The target was a carboxymuconolactone decarboxylase family protein from Chitiniphilus.

Target sequence: MRRTPTTSFHDAAHDTYQALLATSATLARGVLGPRLIELVNLRISQINGCAYCVDMHARDLLAQGCDWQWVNSVVTWHEVDFYTEAERAALGWAEAVTTLARHGRDDAYAALLPHFDERARAELTFVAAVMNTWNRMAITLESQVARAPELPRPAR

Starting minibinder sequence: MLTPLEQAKAAFDDVIRNRDDQSDARYVLQAFLDKYGDDDPDLDHEDLEILYYDYRYRYGDLRRR

Folding the sequences together gives this model.
Amino acid sequence: MRRTPTTSFHDAAHDTYQALLATSATLARGVLGPRLIELVNLRISQINGCAYCVDMHARDLLAQGCDWQWVNSVVTWHEVDFYTEAERAALGWAEAVTTLARHGRDDAYAALLPHFDERARAELTFVAAVMNTWNRMAITLESQVARAPELPRPAR
Amino acid sequence: MLTPLEQAKAAFDDVIRNRDDQSDARYVLQAFLDKYGDDDPDLDHEDLEILYYDYRYRYGDLRRR
Repeated sequence: MRRTPTTSFHDAAHDTYQALLATSATLARGVLGPRLIELVNLRISQINGCAYCVDMHARDLLAQGCDWQWVNSVVTWHEVDFYTEAERAALGWAEAVTTLARHGRDDAYAALLPHFDERARAELTFVAAVMNTWNRMAITLESQVARAPELPRPAR
Repeated sequence: MLTPLEQAKAAFDDVIRNRDDQSDARYVLQAFLDKYGDDDPDLDHEDLEILYYDYRYRYGDLRRR
């Protein structure tokens, strides 16, 4: 049950919601590409515990053609060798941006340098920050997860 | 006569009404991006992406009865 059941935040603060959508759309058209963006988004959503966003990003990765094991392993990405060095660097940076822990932040940023130029590193940081914002909105305003028991089909 | 953006909205609404899996919306997005080039005057790609993200961040609410 939503805390304010008569109007969702999408409508109650429509102009602000639209501005955040536009920000996400701009990043989607940037240099990172939809696979990397959704990978990072999934990991951030797992850290923050956002059920709506975990479901959404995992399903989108499956629809893009990522296999179930690859998607399911993102929560434990350190323990497997399924991700490229660029993907691992992006995941580590996304975690650093999300937790803001002092230890390891400089190392996480340094790991980006062989794989991402200055524009890509800035866009990745924005992706991570924006996903944290979406997670906060969905969690605190209680976005509902629709039941959809069937797994997405692979991309055509 | 619907504009291309209105057609896209109708296609996303169809996914909500008639599909169990909101990931089919990605295929709708790709079909419109493929049909209309980056500079096509009939469909602004940023408007299309905004519509797609509106669908994604509302999906649970739109499917509630």

Every structure and binding effect described here was computed, and none was measured.

As I read it, E49Y was a predicted gain for binding. The binder's Glu49, in its third helix, had lain against target Ala25 and Arg29. Tyrosine kept both contacts and also reached target Ala28, probably because a broad ring covers small nonpolar side chains better than a carboxylate does. This mutant became the parent sequence.

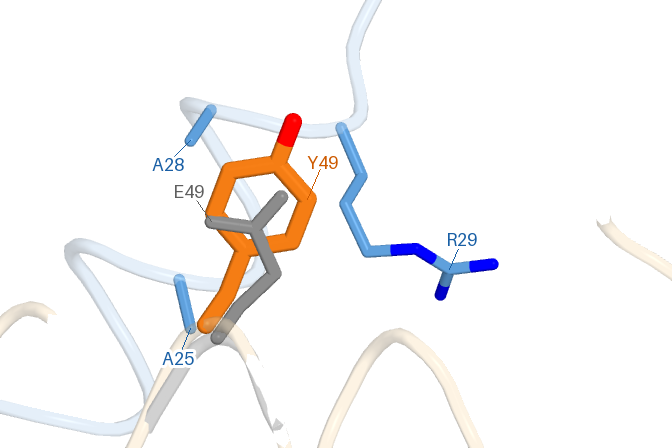
E49Y is shown beside target Ala25, Ala28 and Arg29, with the old side chain in gray, the new one in orange and target residues in blue. The close-ups each come from a single predicted structure, whose polar contacts are dashed; the text counts only contacts that most of the models share.

With R26Y+Y53F in place, the parent sequence was roughly matched in predicted binding, and it was retained. Binder Phe53 covered target Ser24, Ala25 and Ala28 just as tyrosine had. In the second helix, Tyr26 still touched target Ala63 and Gln64 but gave up arginine's salt bridge to Asp60. Binder Arg56 also lost its salt bridge to target Glu38 and its packing against Asp60. The contacts did not explain why these losses were tolerated.

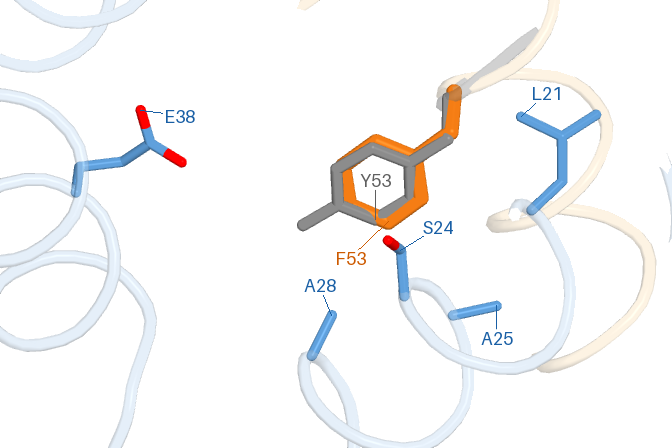
Y53F is shown with target Leu21, Ser24, Ala25, Ala28 and Glu38.

Once Y49L was made, the modelled interaction stayed about as strong, and the parent sequence kept its tyrosine. Leucine reached the same target residues, Ala25, Ala28 and Arg29, although binder Glu46 lost its salt bridge to Arg29. Nonpolar coverage therefore seemed to matter more here than the ring itself.

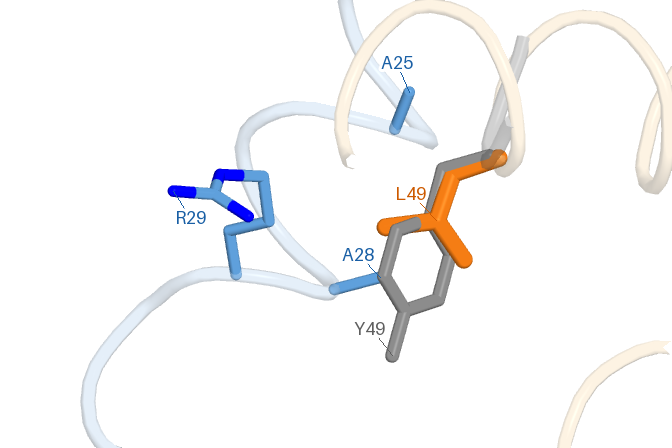
Y49L is shown with target Ala25, Ala28 and Arg29.

To my eye, Y57L+R65A was a loss for predicted binding, and it was dropped. Binder Tyr57 had rested against target Met56 and Trp134, whereas leucine reached only Trp134, despite adding a backbone hydrogen bond to target Tyr52. Binder Asp54 lost its backbone bond to target Tyr17, and binder Arg56 lost its hold on Glu38 and its packing against Asp60. Binder position 65 had no lasting contact in either form, so the smaller side chain at 57 was the likelier cause.

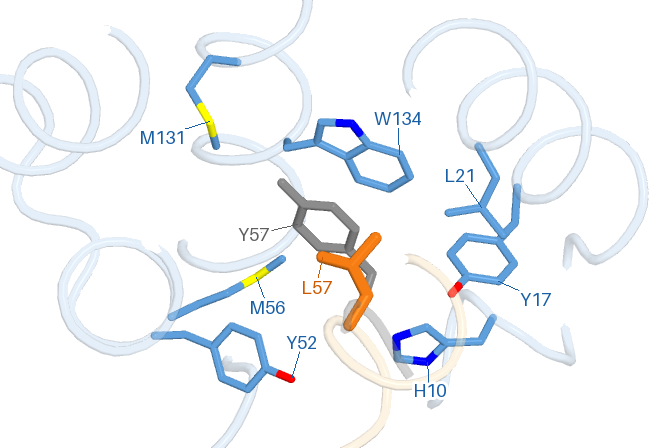
Y57L is shown among target His10, Tyr17, Leu21, Tyr52, Met56, Met131 and Trp134.

When E46Q+Y53F went ahead, the parent sequence was outperformed in the prediction, and both mutations were carried forward. Binder Glu46 had touched target Ala25, hydrogen-bonded to Thr26 and formed a salt bridge with Arg29. Glutamine replaced that bridge with a hydrogen bond, kept the other contacts and added a bond to the backbone of target Ala22. An amide can donate as well as accept hydrogen bonds, which may suit this spot. Binder Phe53 kept tyrosine's contacts, and neither mutation was tested alone.

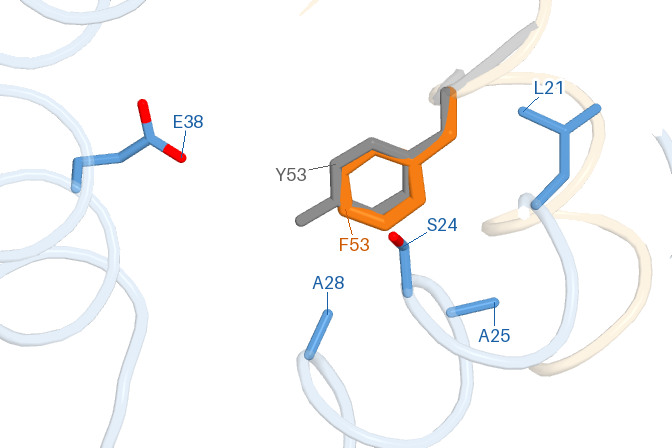
Y53F is shown against target Leu21, Ser24, Ala25, Ala28 and Glu38.

After R56E+R58F, the predicted interaction was severely undermined, and the mutant was discarded. Binder Arg56 had formed salt bridges with target Glu38 and Asp60, and binder Arg58 with target Asp11. The mutant could not be placed reliably, so its contacts were unknown. Removing both positive charges and putting an acid near two others plausibly spoiled the charge match.

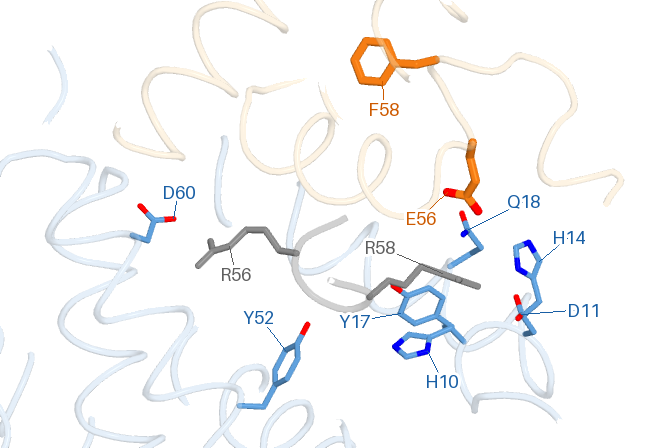
R56E+R58F is laid onto the earlier design's pose, with target His10, Asp11, His14, Tyr17, Gln18, Tyr52 and Asp60.

I took I50R+R56W to be a setback for computed binding, and the parent sequence stayed. Binder Ile50 had covered target Leu21 and Ala22, while arginine kept Leu21, left Ala22 and hydrogen-bonded to Gln18. Binder Trp56 still touched target Met56 and bonded through its backbone to target Tyr52, but it could form neither salt bridge. New contacts from binder Gln22 to target Arg153 and from binder Asp24 to target Ala63 apparently did not compensate.

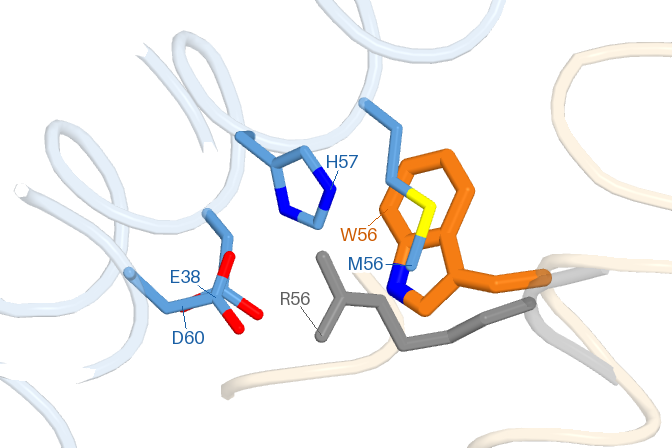
R56W is shown with target Glu38, Met56, His57 and Asp60.

Set against R26K+D54E, the parent sequence remained the better predicted binder. Binder Lys26 reproduced arginine's contacts with target Asp60 and Gln64, including the salt bridge. Binder Glu54 touched target Tyr17 and Leu21 but lost both of aspartate's hydrogen bonds to Tyr17, and binder Tyr27 came away from target Ala63. The longer acid may have fitted poorly, though the two mutations were not separated.

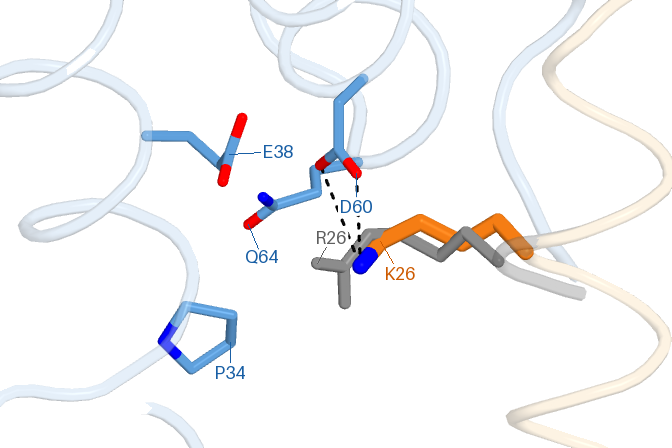
R26K is shown with target Pro34, Glu38, Asp60 and Gln64.

Once D24W+D54V was introduced, the modelled interaction was much weaker, and the pair was rejected. Binder position 24 made no persistent contact before or after. Binder Val54 only grazed target Tyr17 and Leu21, and the hydrogen bonds were gone. This pointed to a need for a polar group at 54, although an indirect effect of the tryptophan remained possible.

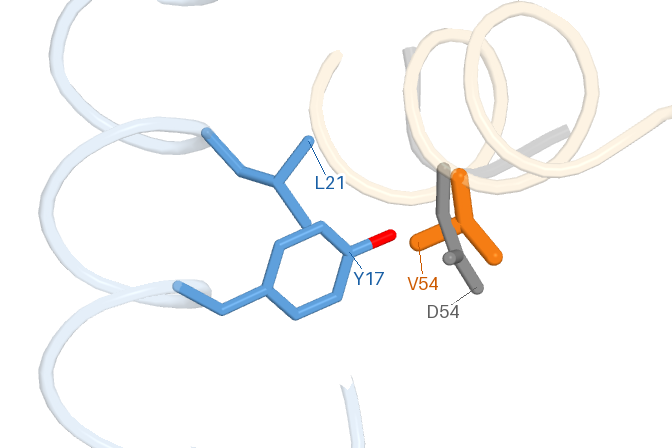
D54V is shown with target Tyr17 and Leu21.

In my view, R64N was a non-event for predicted binding, and it was not adopted here. Arg64, near the binder's C-terminus, had leaned on target Gln144, which the shorter asparagine hardly reached. That peripheral contact seemed to contribute little.

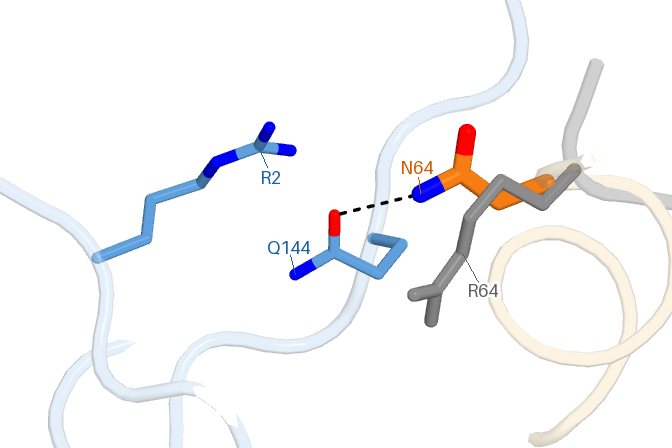
R64N is shown with target Arg2 and Gln144.

When R56M+Y57L was tried, the parent sequence was by far the better predicted binder and was kept. No dependable binding mode emerged for the mutant. Methionine could not replace binder Arg56's salt bridges to target Glu38 and Asp60, and leucine offered less surface than binder Tyr57 had laid on target Met56 and Trp134. Either change could have contributed.

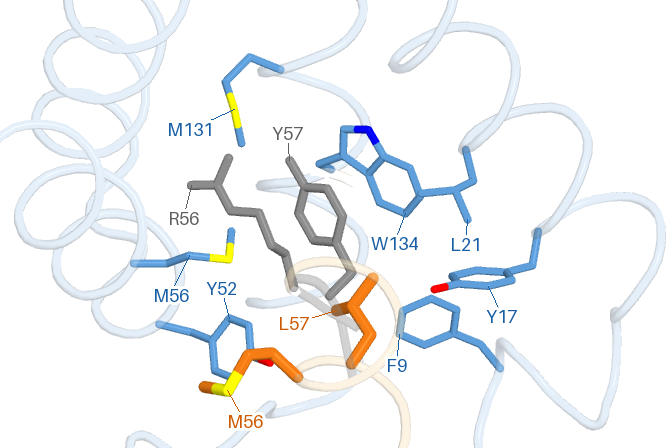
R56M+Y57L is shown with target Phe9, Tyr17, Leu21, Tyr52, Met56, Met131 and Trp134.

With Y52N+D61Y made, the computed interaction was greatly weakened, and the mutant was set aside. Binder Asn52 preserved tyrosine's hydrogen bond to target Asp60, while binder position 61 traded a hydrogen bond to target His10 for contact with Phe9. The binder shifted on the target, and its Arg56 no longer packed against Asp60. The bulky new ring may have favored a poorer placement.

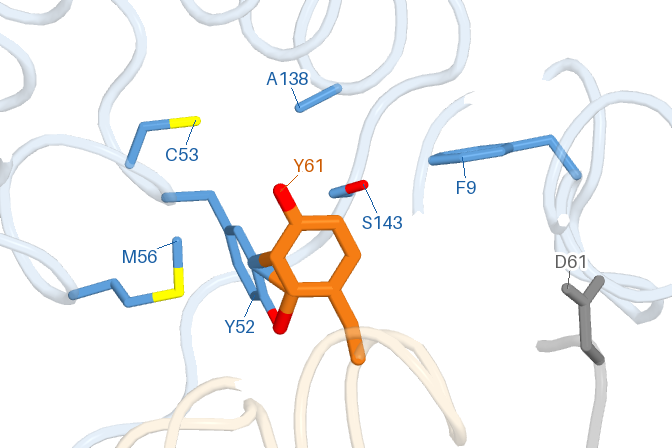
D61Y is shown with the old binder laid onto the new pose, near target Phe9, Tyr52, Cys53, Met56, Ala138 and Ser143.

By my reading, Y27L+D54V was a heavy loss for predicted binding, and it went no further. Binder Tyr27 had nestled against target Ala63, Pro154 and Ala155 and hydrogen-bonded to the Arg153 backbone. Leucine lacks the hydroxyl for such a bond, and valine again removed the polar group with which binder Asp54 met target Tyr17. The mutant's placement was too uncertain to show which mattered more.

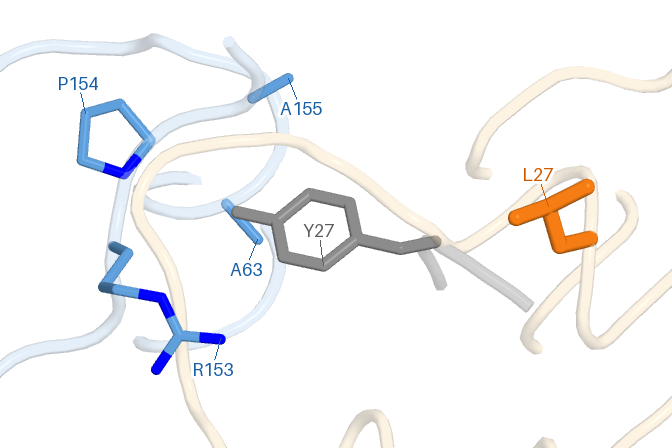
Y27L is laid onto the earlier design's pose, with target Ala63, Arg153, Pro154 and Ala155.

With Y49F, the parent sequence was about equalled as a predicted binder and stayed unchanged. Phenylalanine covered target Ala25, Ala28 and Arg29 as tyrosine and leucine had, suggesting that the hydroxyl was dispensable.

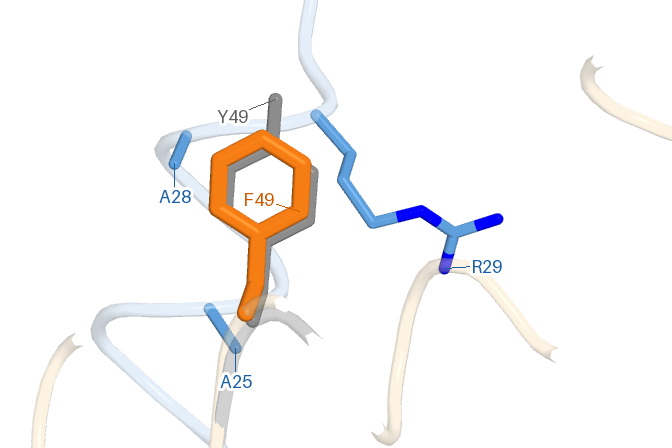
Y49F is shown with target Ala25, Ala28 and Arg29.

Once D54N was made, the modelled interaction was essentially preserved, and aspartate was retained. Asparagine kept both hydrogen bonds to target Tyr17 and the contact with Leu21, while binder Asp61 came near the like-charged target Asp11. Alongside the glutamate and valine mutants, this suggested that position 54 needed a short polar side chain, charged or not.

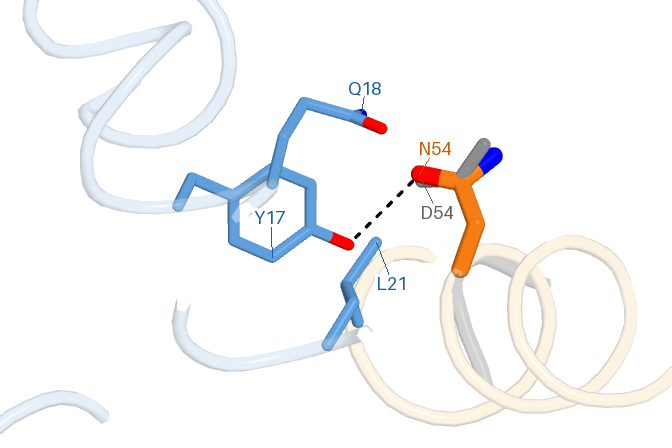
D54N is shown with target Tyr17, Gln18 and Leu21.

As I saw it, Q22I+R64N was a gain for predicted binding, and it became the parent sequence. Binder Gln22 had touched target Met56, and isoleucine extended that contact to target Arg59. Binder Asn64 only brushed target Gln144, Val145 and Ala146. Binder Tyr52 lost its hydrogen bond to target Asp60, and binder Arg56 its packing there. Since R64N alone had changed little, isoleucine probably supplied the gain through nonpolar contact with methionine and the arginine's carbon chain.

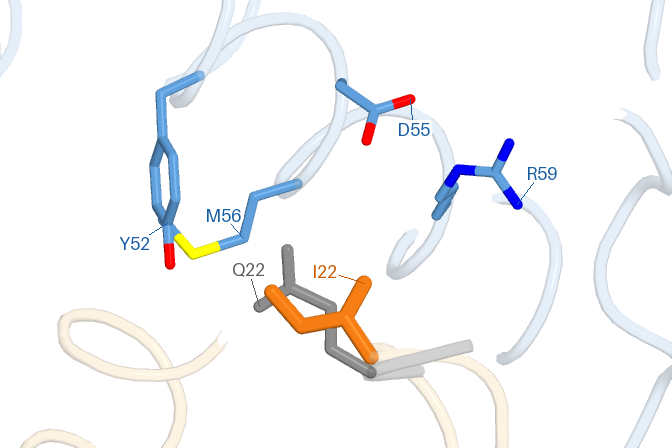
Q22I is shown with target Tyr52, Asp55, Met56 and Arg59.

When R26T+R58W went in, the parent sequence remained the stronger predicted binder and was kept. Binder Thr26 made only a hydrogen bond to target Asp60, losing the salt bridge and the contact with Gln64. Binder Trp58 touched target His10 and Asp11 and bonded to Ser8, but gave up the salt bridge to Asp11. Binder Tyr27 lost bonds to the backbone of target Ala63 and Ala155, and binder Tyr59 left target Ala146. These losses seemed to outweigh added packing by binder Ser23 on target Pro152 and binder Arg56 on Asp60.

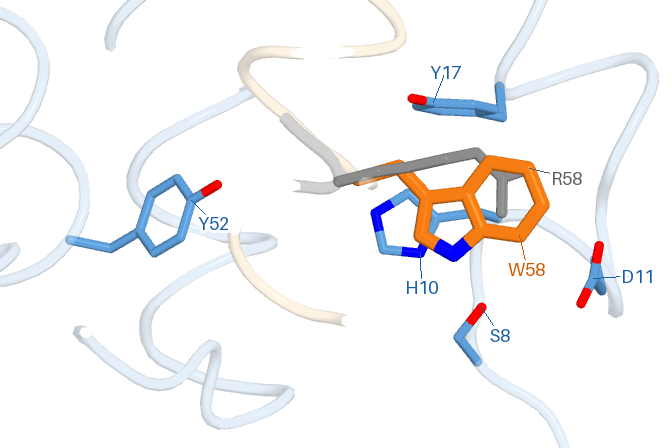
R58W is shown with target Ser8, His10, Asp11, Tyr17 and Tyr52.

The best design overall carried Q22I+E46Q+E49Y+Y53F+R64N. It was predicted to bind far better than the starting minibinder, with a confidently modelled interface.

Final sequence: MLTPLEQAKAAFDDVIRNRDDISDARYVLQAFLDKYGDDDPDLDHQDLYILYFDYRYRYGDLRNR

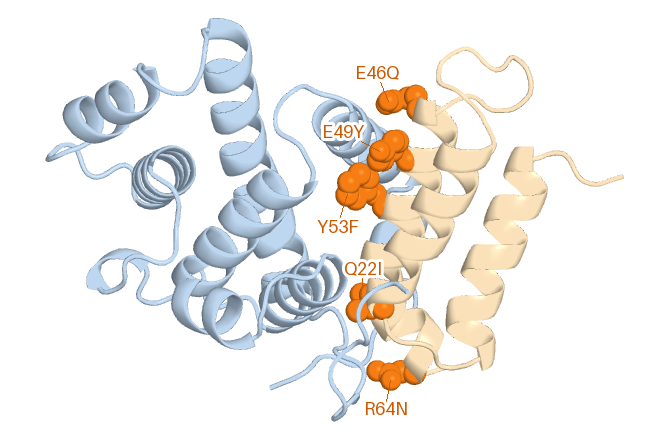
The final complex is shown with the target in pale blue, the binder in pale orange and the side chains that differ from the start as orange spheres.

Against this target, the predictions favored nonpolar coverage of the helix running from Leu21 to Arg29, using tyrosine, phenylalanine or leucine at binder position 49, isoleucine at 50 and an aromatic ring at 53, with glutamine at 46 supplying hydrogen bonds. They also favored isoleucine at binder position 22 against target Met56 and Arg59, tyrosine at 27 against Pro154 and its neighbors, and tyrosine at 57 against Met56 and Trp134. Binder position 54 did best with aspartate or asparagine facing target Tyr17. Arginines at binder positions 56 and 58 suited target Glu38, Asp60 and Asp11, while the charge at 26 appeared less essential.

The predictions argued against replacing the binder's Arg56 or Arg58, shrinking its Tyr27 or Tyr57, putting glutamate or valine at 54, or combining asparagine at 52 with tyrosine at 61. All of these warnings came from double mutants, so the blame on any single position remained an inference.